A binder for this site has to complement a surface on which arginines and lysines are mixed with acidic groups and small nonpolar patches, covering the exposed carbon without stranding a charge. The target is the alkaline phosphatase synthesis transcriptional regulatory protein PhoP from Lentilactobacillus, and the binder is a 63-residue helical miniprotein. Every structure and outcome described here is computed, not measured.

Target sequence: MRRYEKNDTPNQTAPVPGKNGDIETTGPFTIDHKQYKVSVSGRNLKLTPKEFELMQYLVGHENQVLSRDQLLQGVWGFDYSGQSRMVDIQIAHLREKIEPDPKTPKYLKTIRGFGYEFSTGDDDAE

Starting binder: SDLYGEFQYYLVPIEKGGPEYREMFQIALDYWDEIMAEESDRKARAIFRRFLRAYRRYVRENQ

The predicted pose of the binder on its target:
Amino acid sequence: MRRYEKNDTPNQTAPVPGKNGDIETTGPFTIDHKQYKVSVSGRNLKLTPKEFELMQYLVGHENQVLSRDQLLQGVWGFDYSGQSRMVDIQIAHLREKIEPDPKTPKYLKTIRGFGYEFSTGDDDAE
Amino acid sequence: SDLYGEFQYYLVPIEKGGPEYREMFQIALDYWDEIMAEESDRKARAIFRRFLRAYRRYVRENQ
Repeated sequence: MRRYEKNDTPNQTAPVPGKNGDIETTGPFTIDHKQYKVSVSGRNLKLTPKEFELMQYLVGHENQVLSRDQLLQGVWGFDYSGQSRMVDIQIAHLREKIEPDPKTPKYLKTIRGFGYEFSTGDDDAE
Repeated sequence: SDLYGEFQYYLVPIEKGGPEYREMFQIALDYWDEIMAEESDRKARAIFRRFLRAYRRYVRENQ
């Protein structure tokens, strides 16, 4: 029943640039959602499964400030409520792999007092 | 110039330091929570300096 609930999106026959279901691009990043692969500027990254899930979630909420609790629930789920510190260490590990210099992050920013924000920054820096 | 990147420079090795660093890791996360809650850059950097002193003391006392 649900597969025919409406004709709004009967089939996504026409790929949307940057959102063809398997491949997503933003700035220098390419995310392959089916093969669990991320590249930056054409270089493939070696991410753990959790690092990929975190990257996937961050890209899906690009330019949005996400609190540690939002990231925890979105990537780890309800069973990890109250363990938001796991987010901080996974952010640190992800930064080591995606940032040109992890000590001065450009894409995965800490928003003091609020949380984290993923932004490519190259065409929507405000 | 990025306080958070600089802090994480220490946080990752502490997390990977094994059982003898388990307590120091919890202390580091406490300092990180305090830094994340602080909106003043000057005050956040002061908290980071306090963390560094605690970390150096911990290393001396446990080695």

Each mutant is compared with the template, the best design up to that point, beginning with the starting binder.

The first mutant pairs D2A with Q8R in the binder's first helix. Asp2 rests against the target's Thr104 and Pro105, while Gln8 lies on Ala92 and hydrogen-bonds to Arg95. Together the replacements are predicted to weaken binding greatly, and no reliable pose emerges. An arginine facing Arg95 could be repelled, but its effect cannot be separated from that of shortening Asp2.

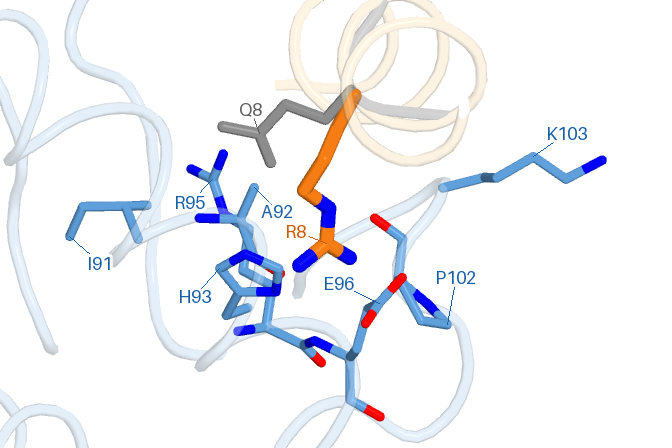
Q8R laid onto the earlier design's pose near Ala92 and Arg95, with the old side chain gray, the new one orange and target residues blue. The close-ups each come from a single predicted structure, whose polar contacts are dashed; the text counts only contacts that most of the models share.

Y4W enlarges the binder's Tyr4, whose ring lies against the target's Thr110 and Arg112. This mutant is a poorer predicted binder, and its placement is uncertain. The larger indole may be hard to accommodate there.

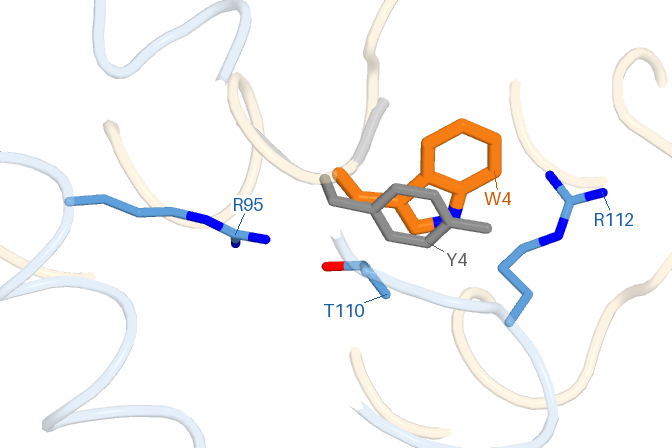
Y4W with the target's Arg95, Thr110 and Arg112.

Further along the same helix, Y9E replaces a tyrosine that leans on the target's Lys103. The change is computed to be unfavorable and leaves no well-defined complex. Although glutamate could pair with the lysine's charge, a ring covering its aliphatic stem is probably more useful.

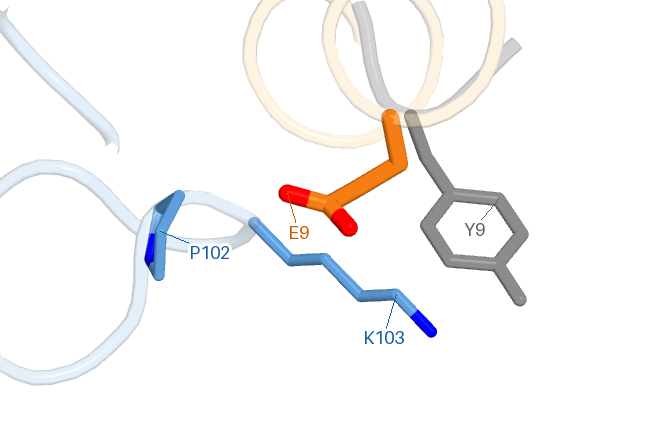
Y9E beside the target's Pro102 and Lys103.

E15D shortens the binder's Glu15, which touches the target's Ile89 and hydrogen-bonds to His93. It comes out behind in the prediction, without a dependable pose. Since the charge is unchanged, the likely problem is reach: aspartate may fall short of the histidine.

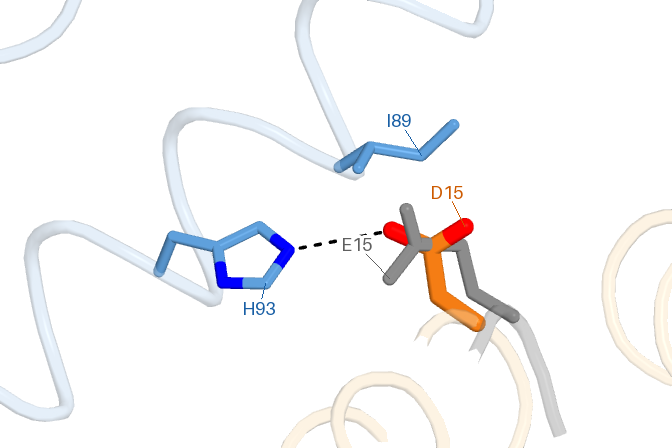
E15D with the target's Ile89 and His93.

The next mutant combines D33N and E39I. Asp33, in the binder's second helix, forms salt bridges with the target's Arg68 and Arg85 while sitting near the like-charged Asp88. Glu39, in the following loop, only grazes Arg112 and Phe114. The pair is predicted to impair binding severely, and the binder cannot be placed with confidence. Removing acids from an arginine-rich surface is a plausible cause, though the share of each is unknown.

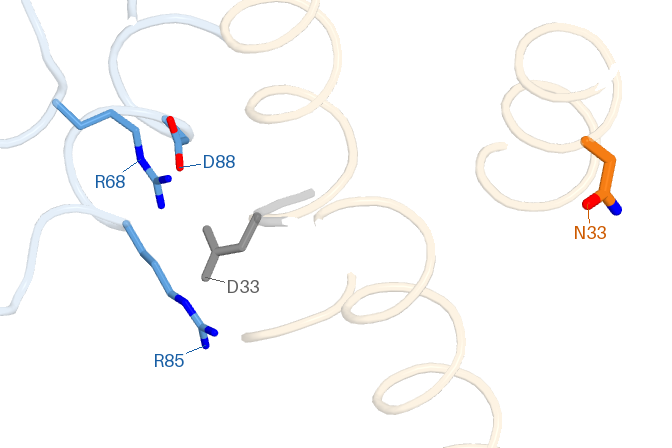
D33N laid onto the earlier design's pose among the target's Arg68, Arg85 and Asp88.

P13E replaces a proline in the binder's first helix that has no lasting contact with the target. This mutant is predicted to strengthen binding and becomes the template. Glu13 itself only brings a like charge near the target's Glu96, but its surroundings shift. The binder's Gln8 gains a hydrogen bond to the Ala92 backbone, Lys16 forms a salt bridge with Glu96, and Leu29 settles on Ile89 as Leu11 and Glu15 leave it. Proline cannot donate a backbone hydrogen bond, so removing it probably lets the helix sit more regularly.

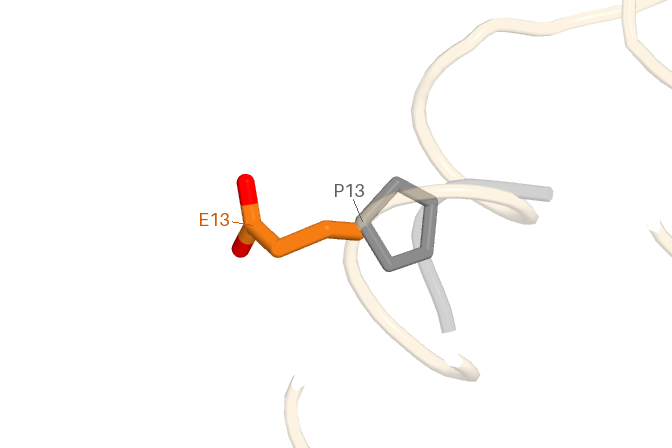
P13E, with no target residue close enough to be drawn.

V12R and E39Y are made together. The binder's Val12 sits on the target's Ala92, and Glu39 now shares a backbone hydrogen bond with Arg112. The result is a much poorer predicted binder with no settled pose. Arginine may be too long for the valine's space, or the loop may miss its acid; the pair does not distinguish these explanations.

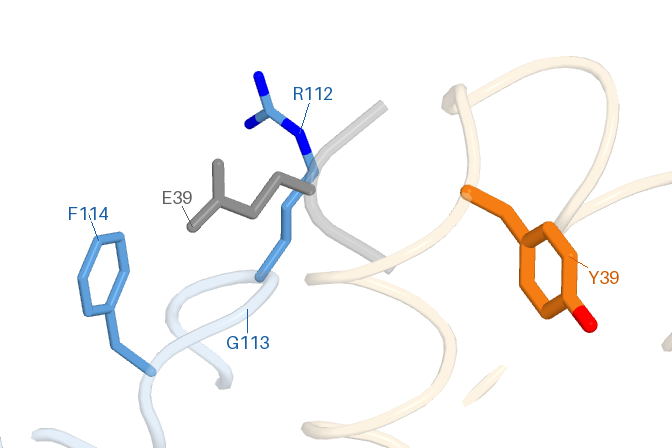
E39Y laid onto the earlier design's pose near the target's Arg112, Gly113 and Phe114.

S40D alters a binder loop serine that just brushes the target's Arg112. Predicted binding is essentially unchanged, and the template keeps Ser40. The aspartate is equally peripheral, which suggests that placing an acid near an arginine achieves little unless the two engage.

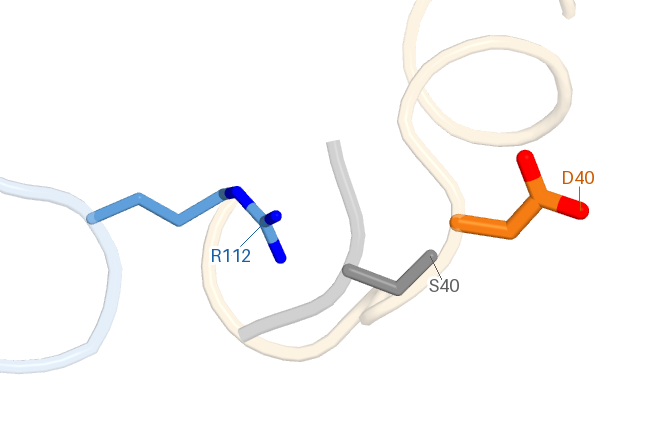
S40D near the target's Arg112.

D33N is then made alone, removing the binder's charge between the target's Arg68 and Arg85, close to Asp88. The replacement is predicted to weaken binding. Asn33 hydrogen-bonds to Arg68, but the salt bridges disappear, as does the bond from the binder's Gln8 to the Ala92 backbone. Pairing with the arginines apparently outweighs any repulsion from Asp88.

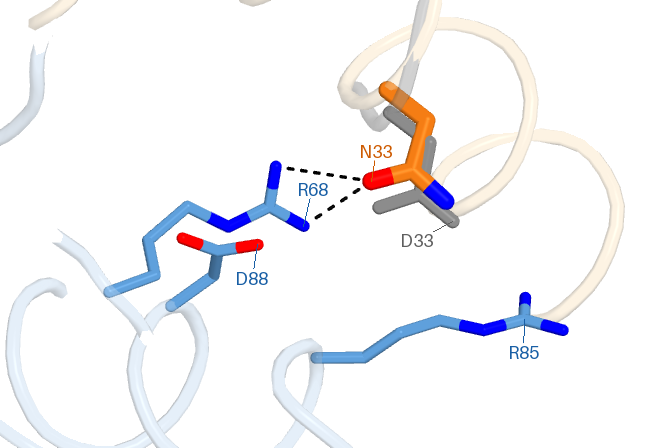
D33N with the target's Arg68, Arg85 and Asp88.

E38H changes a binder loop glutamate that makes only glancing contact with the target's Arg112. The mutant comes out ahead in the prediction and is carried forward. His38 shares a backbone hydrogen bond with Arg112, and Asp41, in the binder's third helix, regains the salt bridge it had with that arginine at the start. The benefit may come from how the loop is positioned, since a backbone bond does not require histidine.

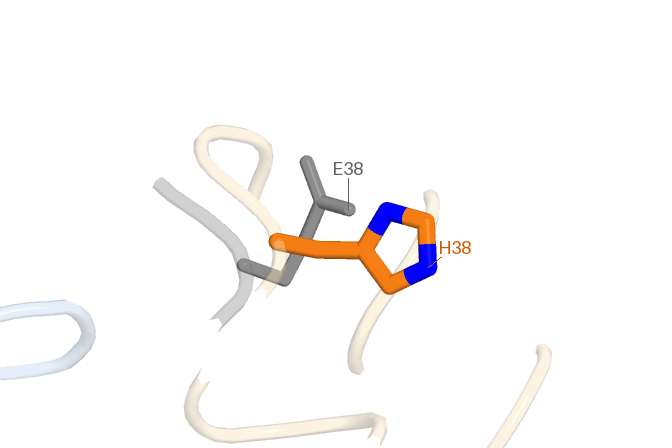
E38H, with no target residue within drawing range.

D2E lengthens the binder's Asp2, which at this stage rests on the target's Pro105. The prediction puts this mutant far behind the template. Glu2 touches Thr104 instead, and the binder's Glu15 gains packing against His93. These modest shifts do not explain so large a loss.

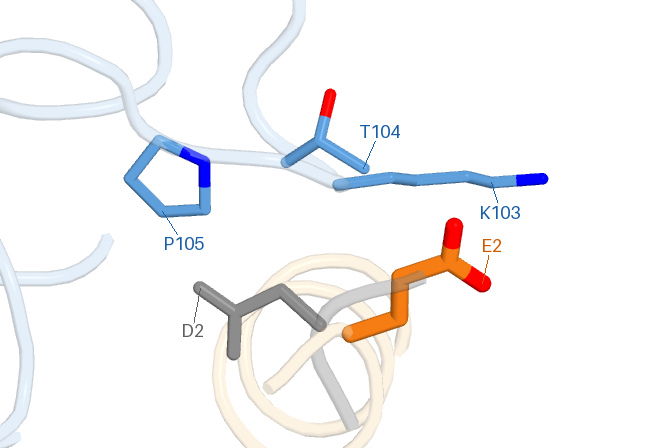
D2E beside the target's Lys103, Thr104 and Pro105.

Y4G removes the side chain of the binder's Tyr4, which lies against the target's Thr110 and Arg112 and hydrogen-bonds to the latter. The replacement is predicted to improve binding, so Gly4 enters the template. Glycine hardly touches Arg95 and Thr110, but the binder's Met36 now presses on Tyr116, Ala44 meets Arg112, and Glu13 is no longer close to Glu96. Taken with the tryptophan result, this suggests that bulk at position 4 keeps the rest of the binder from seating closely.

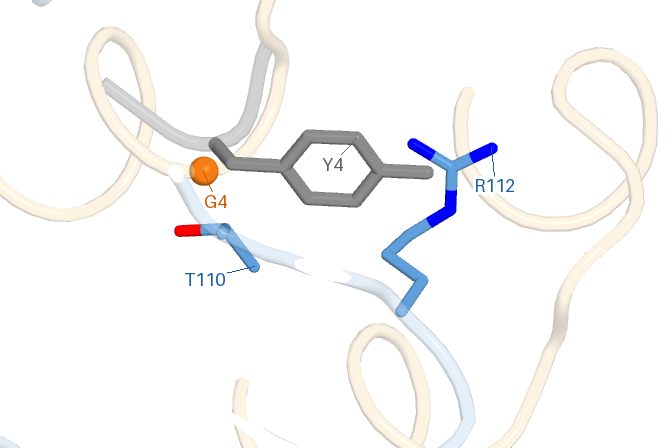
Y4G with the target's Thr110 and Arg112.

L29F and D30P change neighbors in the binder's second helix. Leu29 covers parts of the target's Arg85 and Ile89, and Asp30 forms a salt bridge with Arg85. The combination is computed to be highly unfavorable, with no trustworthy pose. Proline removes the acid and could distort the helix, while phenylalanine could crowd the leucine's space; either or both may be responsible.

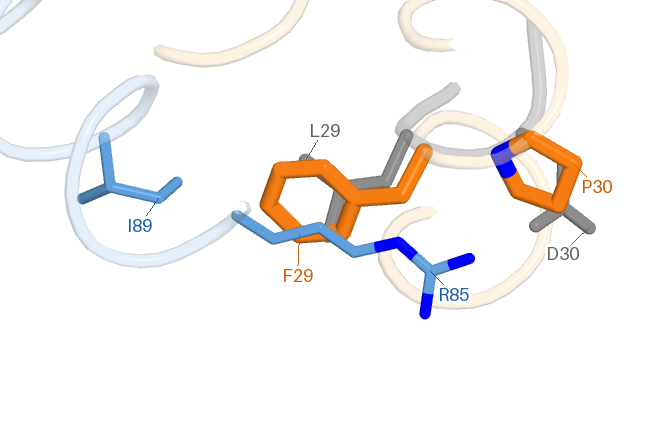
L29F and D30P near the target's Arg85 and Ile89.

Another mutant joins D2E with H38E, which restores the original glutamate. The binder's Asp2 touches the target's Pro105, and His38 has its backbone hydrogen bond with Arg112. This is a better predicted binder, and both replacements are kept. Glu2 and Glu38 make the same contacts as their predecessors, so the contacts do not account for the gain. D2E fared badly with Tyr4 and His38 present, and E38H helped before Tyr4 was removed. These positions seem to depend on context, and neither replacement can be credited alone.

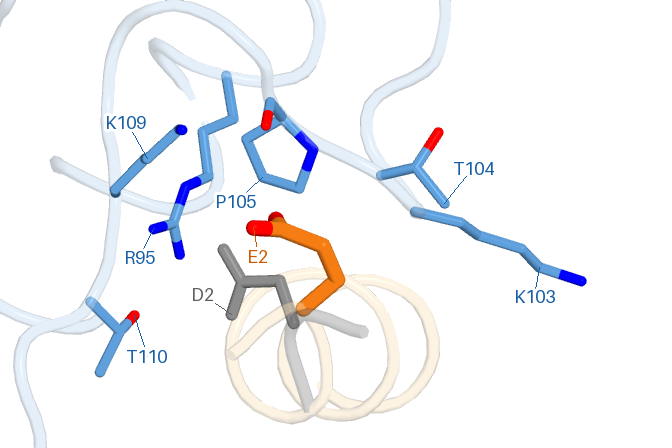
D2E with the target's Arg95, Lys103 to Pro105, Lys109 and Thr110.

V12F and S40F introduce aromatic rings where the binder's Val12 nestles against the target's Ala92 and Glu96 and where Ser40 skims Arg112. Binding is predicted to weaken sharply, and no clear pose is found. Crowding at position 12 would fit both this result and the mutant containing V12R, although each includes a second replacement.

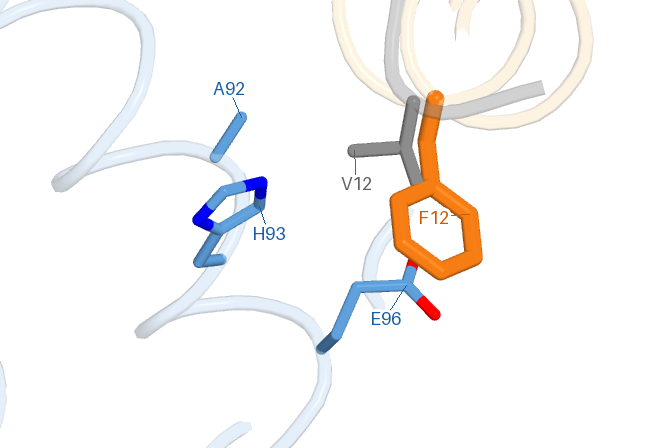
V12F laid onto the earlier design's pose beside the target's Ala92, His93 and Glu96.

F25A trims a phenylalanine in the binder's second helix that lies on the target's Ile89. This single replacement is predicted to impair binding greatly. Ala25 makes no persistent contact with the target. The ring probably shields Ile89 from water, and it may also support the binder's own fold.

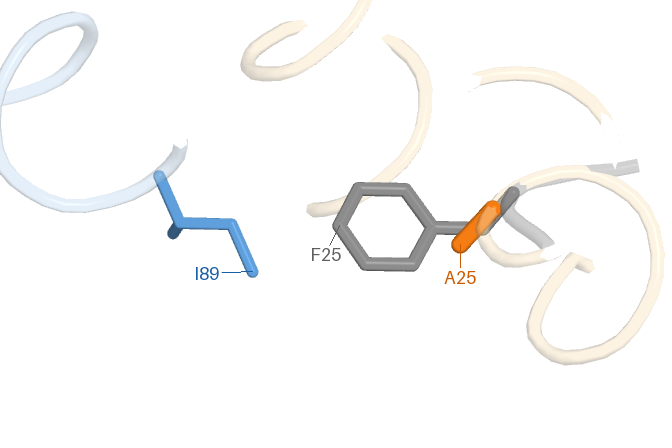
F25A with the target's Ile89.

The best design overall is the template obtained with D2E and H38E. It differs from the starting binder by D2E, Y4G and P13E, and it is a far better predicted binder, with a confidently modelled interface.

Final binder: SELGGEFQYYLVEIEKGGPEYREMFQIALDYWDEIMAEESDRKARAIFRRFLRAYRRYVRENQ

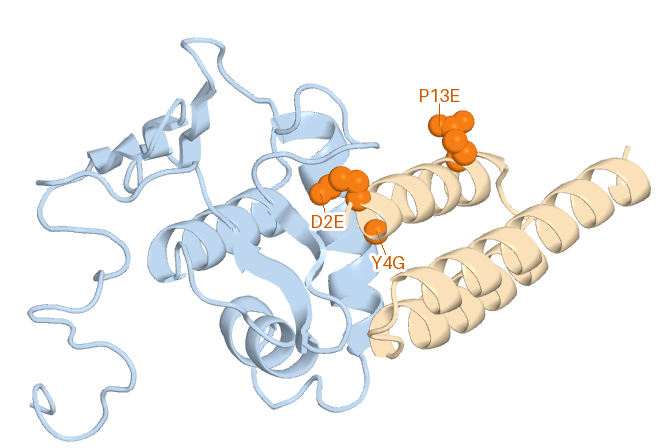
The whole final complex, with the target pale blue, the binder pale orange and side chains that differ from the start as orange spheres.

For this target, the predictions favor acids that engage its charged and polar groups directly: the binder's Asp33 between Arg68 and Arg85, and the full length of Glu15 for His93. They also favor aromatic cover from the binder's Phe25 on Ile89 and Tyr9 on Lys103.

Other contacts are worth preserving, though not tested singly. The binder's Asp30 and Asp41 pair with Arg85 and Arg112, and the loop at positions 38 and 39 holds Arg112 through backbone hydrogen bonds. Neutral, polar Gln8 bonds to Ala92, Arg95 and Tyr116. Compact Val12 fits against Ala92 and Glu96, Leu29 lies along Arg85, and Trp32 and Met36 cover Thr110 and Tyr116.

The predictions argue against bulk at binder position 4, proline at 13, a neutral residue at 33 and a small one at 25. With less certainty, they also discourage large side chains at 12, positive charge at 8 and proline at 30. An extra acid at 40 offers no predicted benefit, and choices at 2 and 38 need to be reassessed whenever the template changes.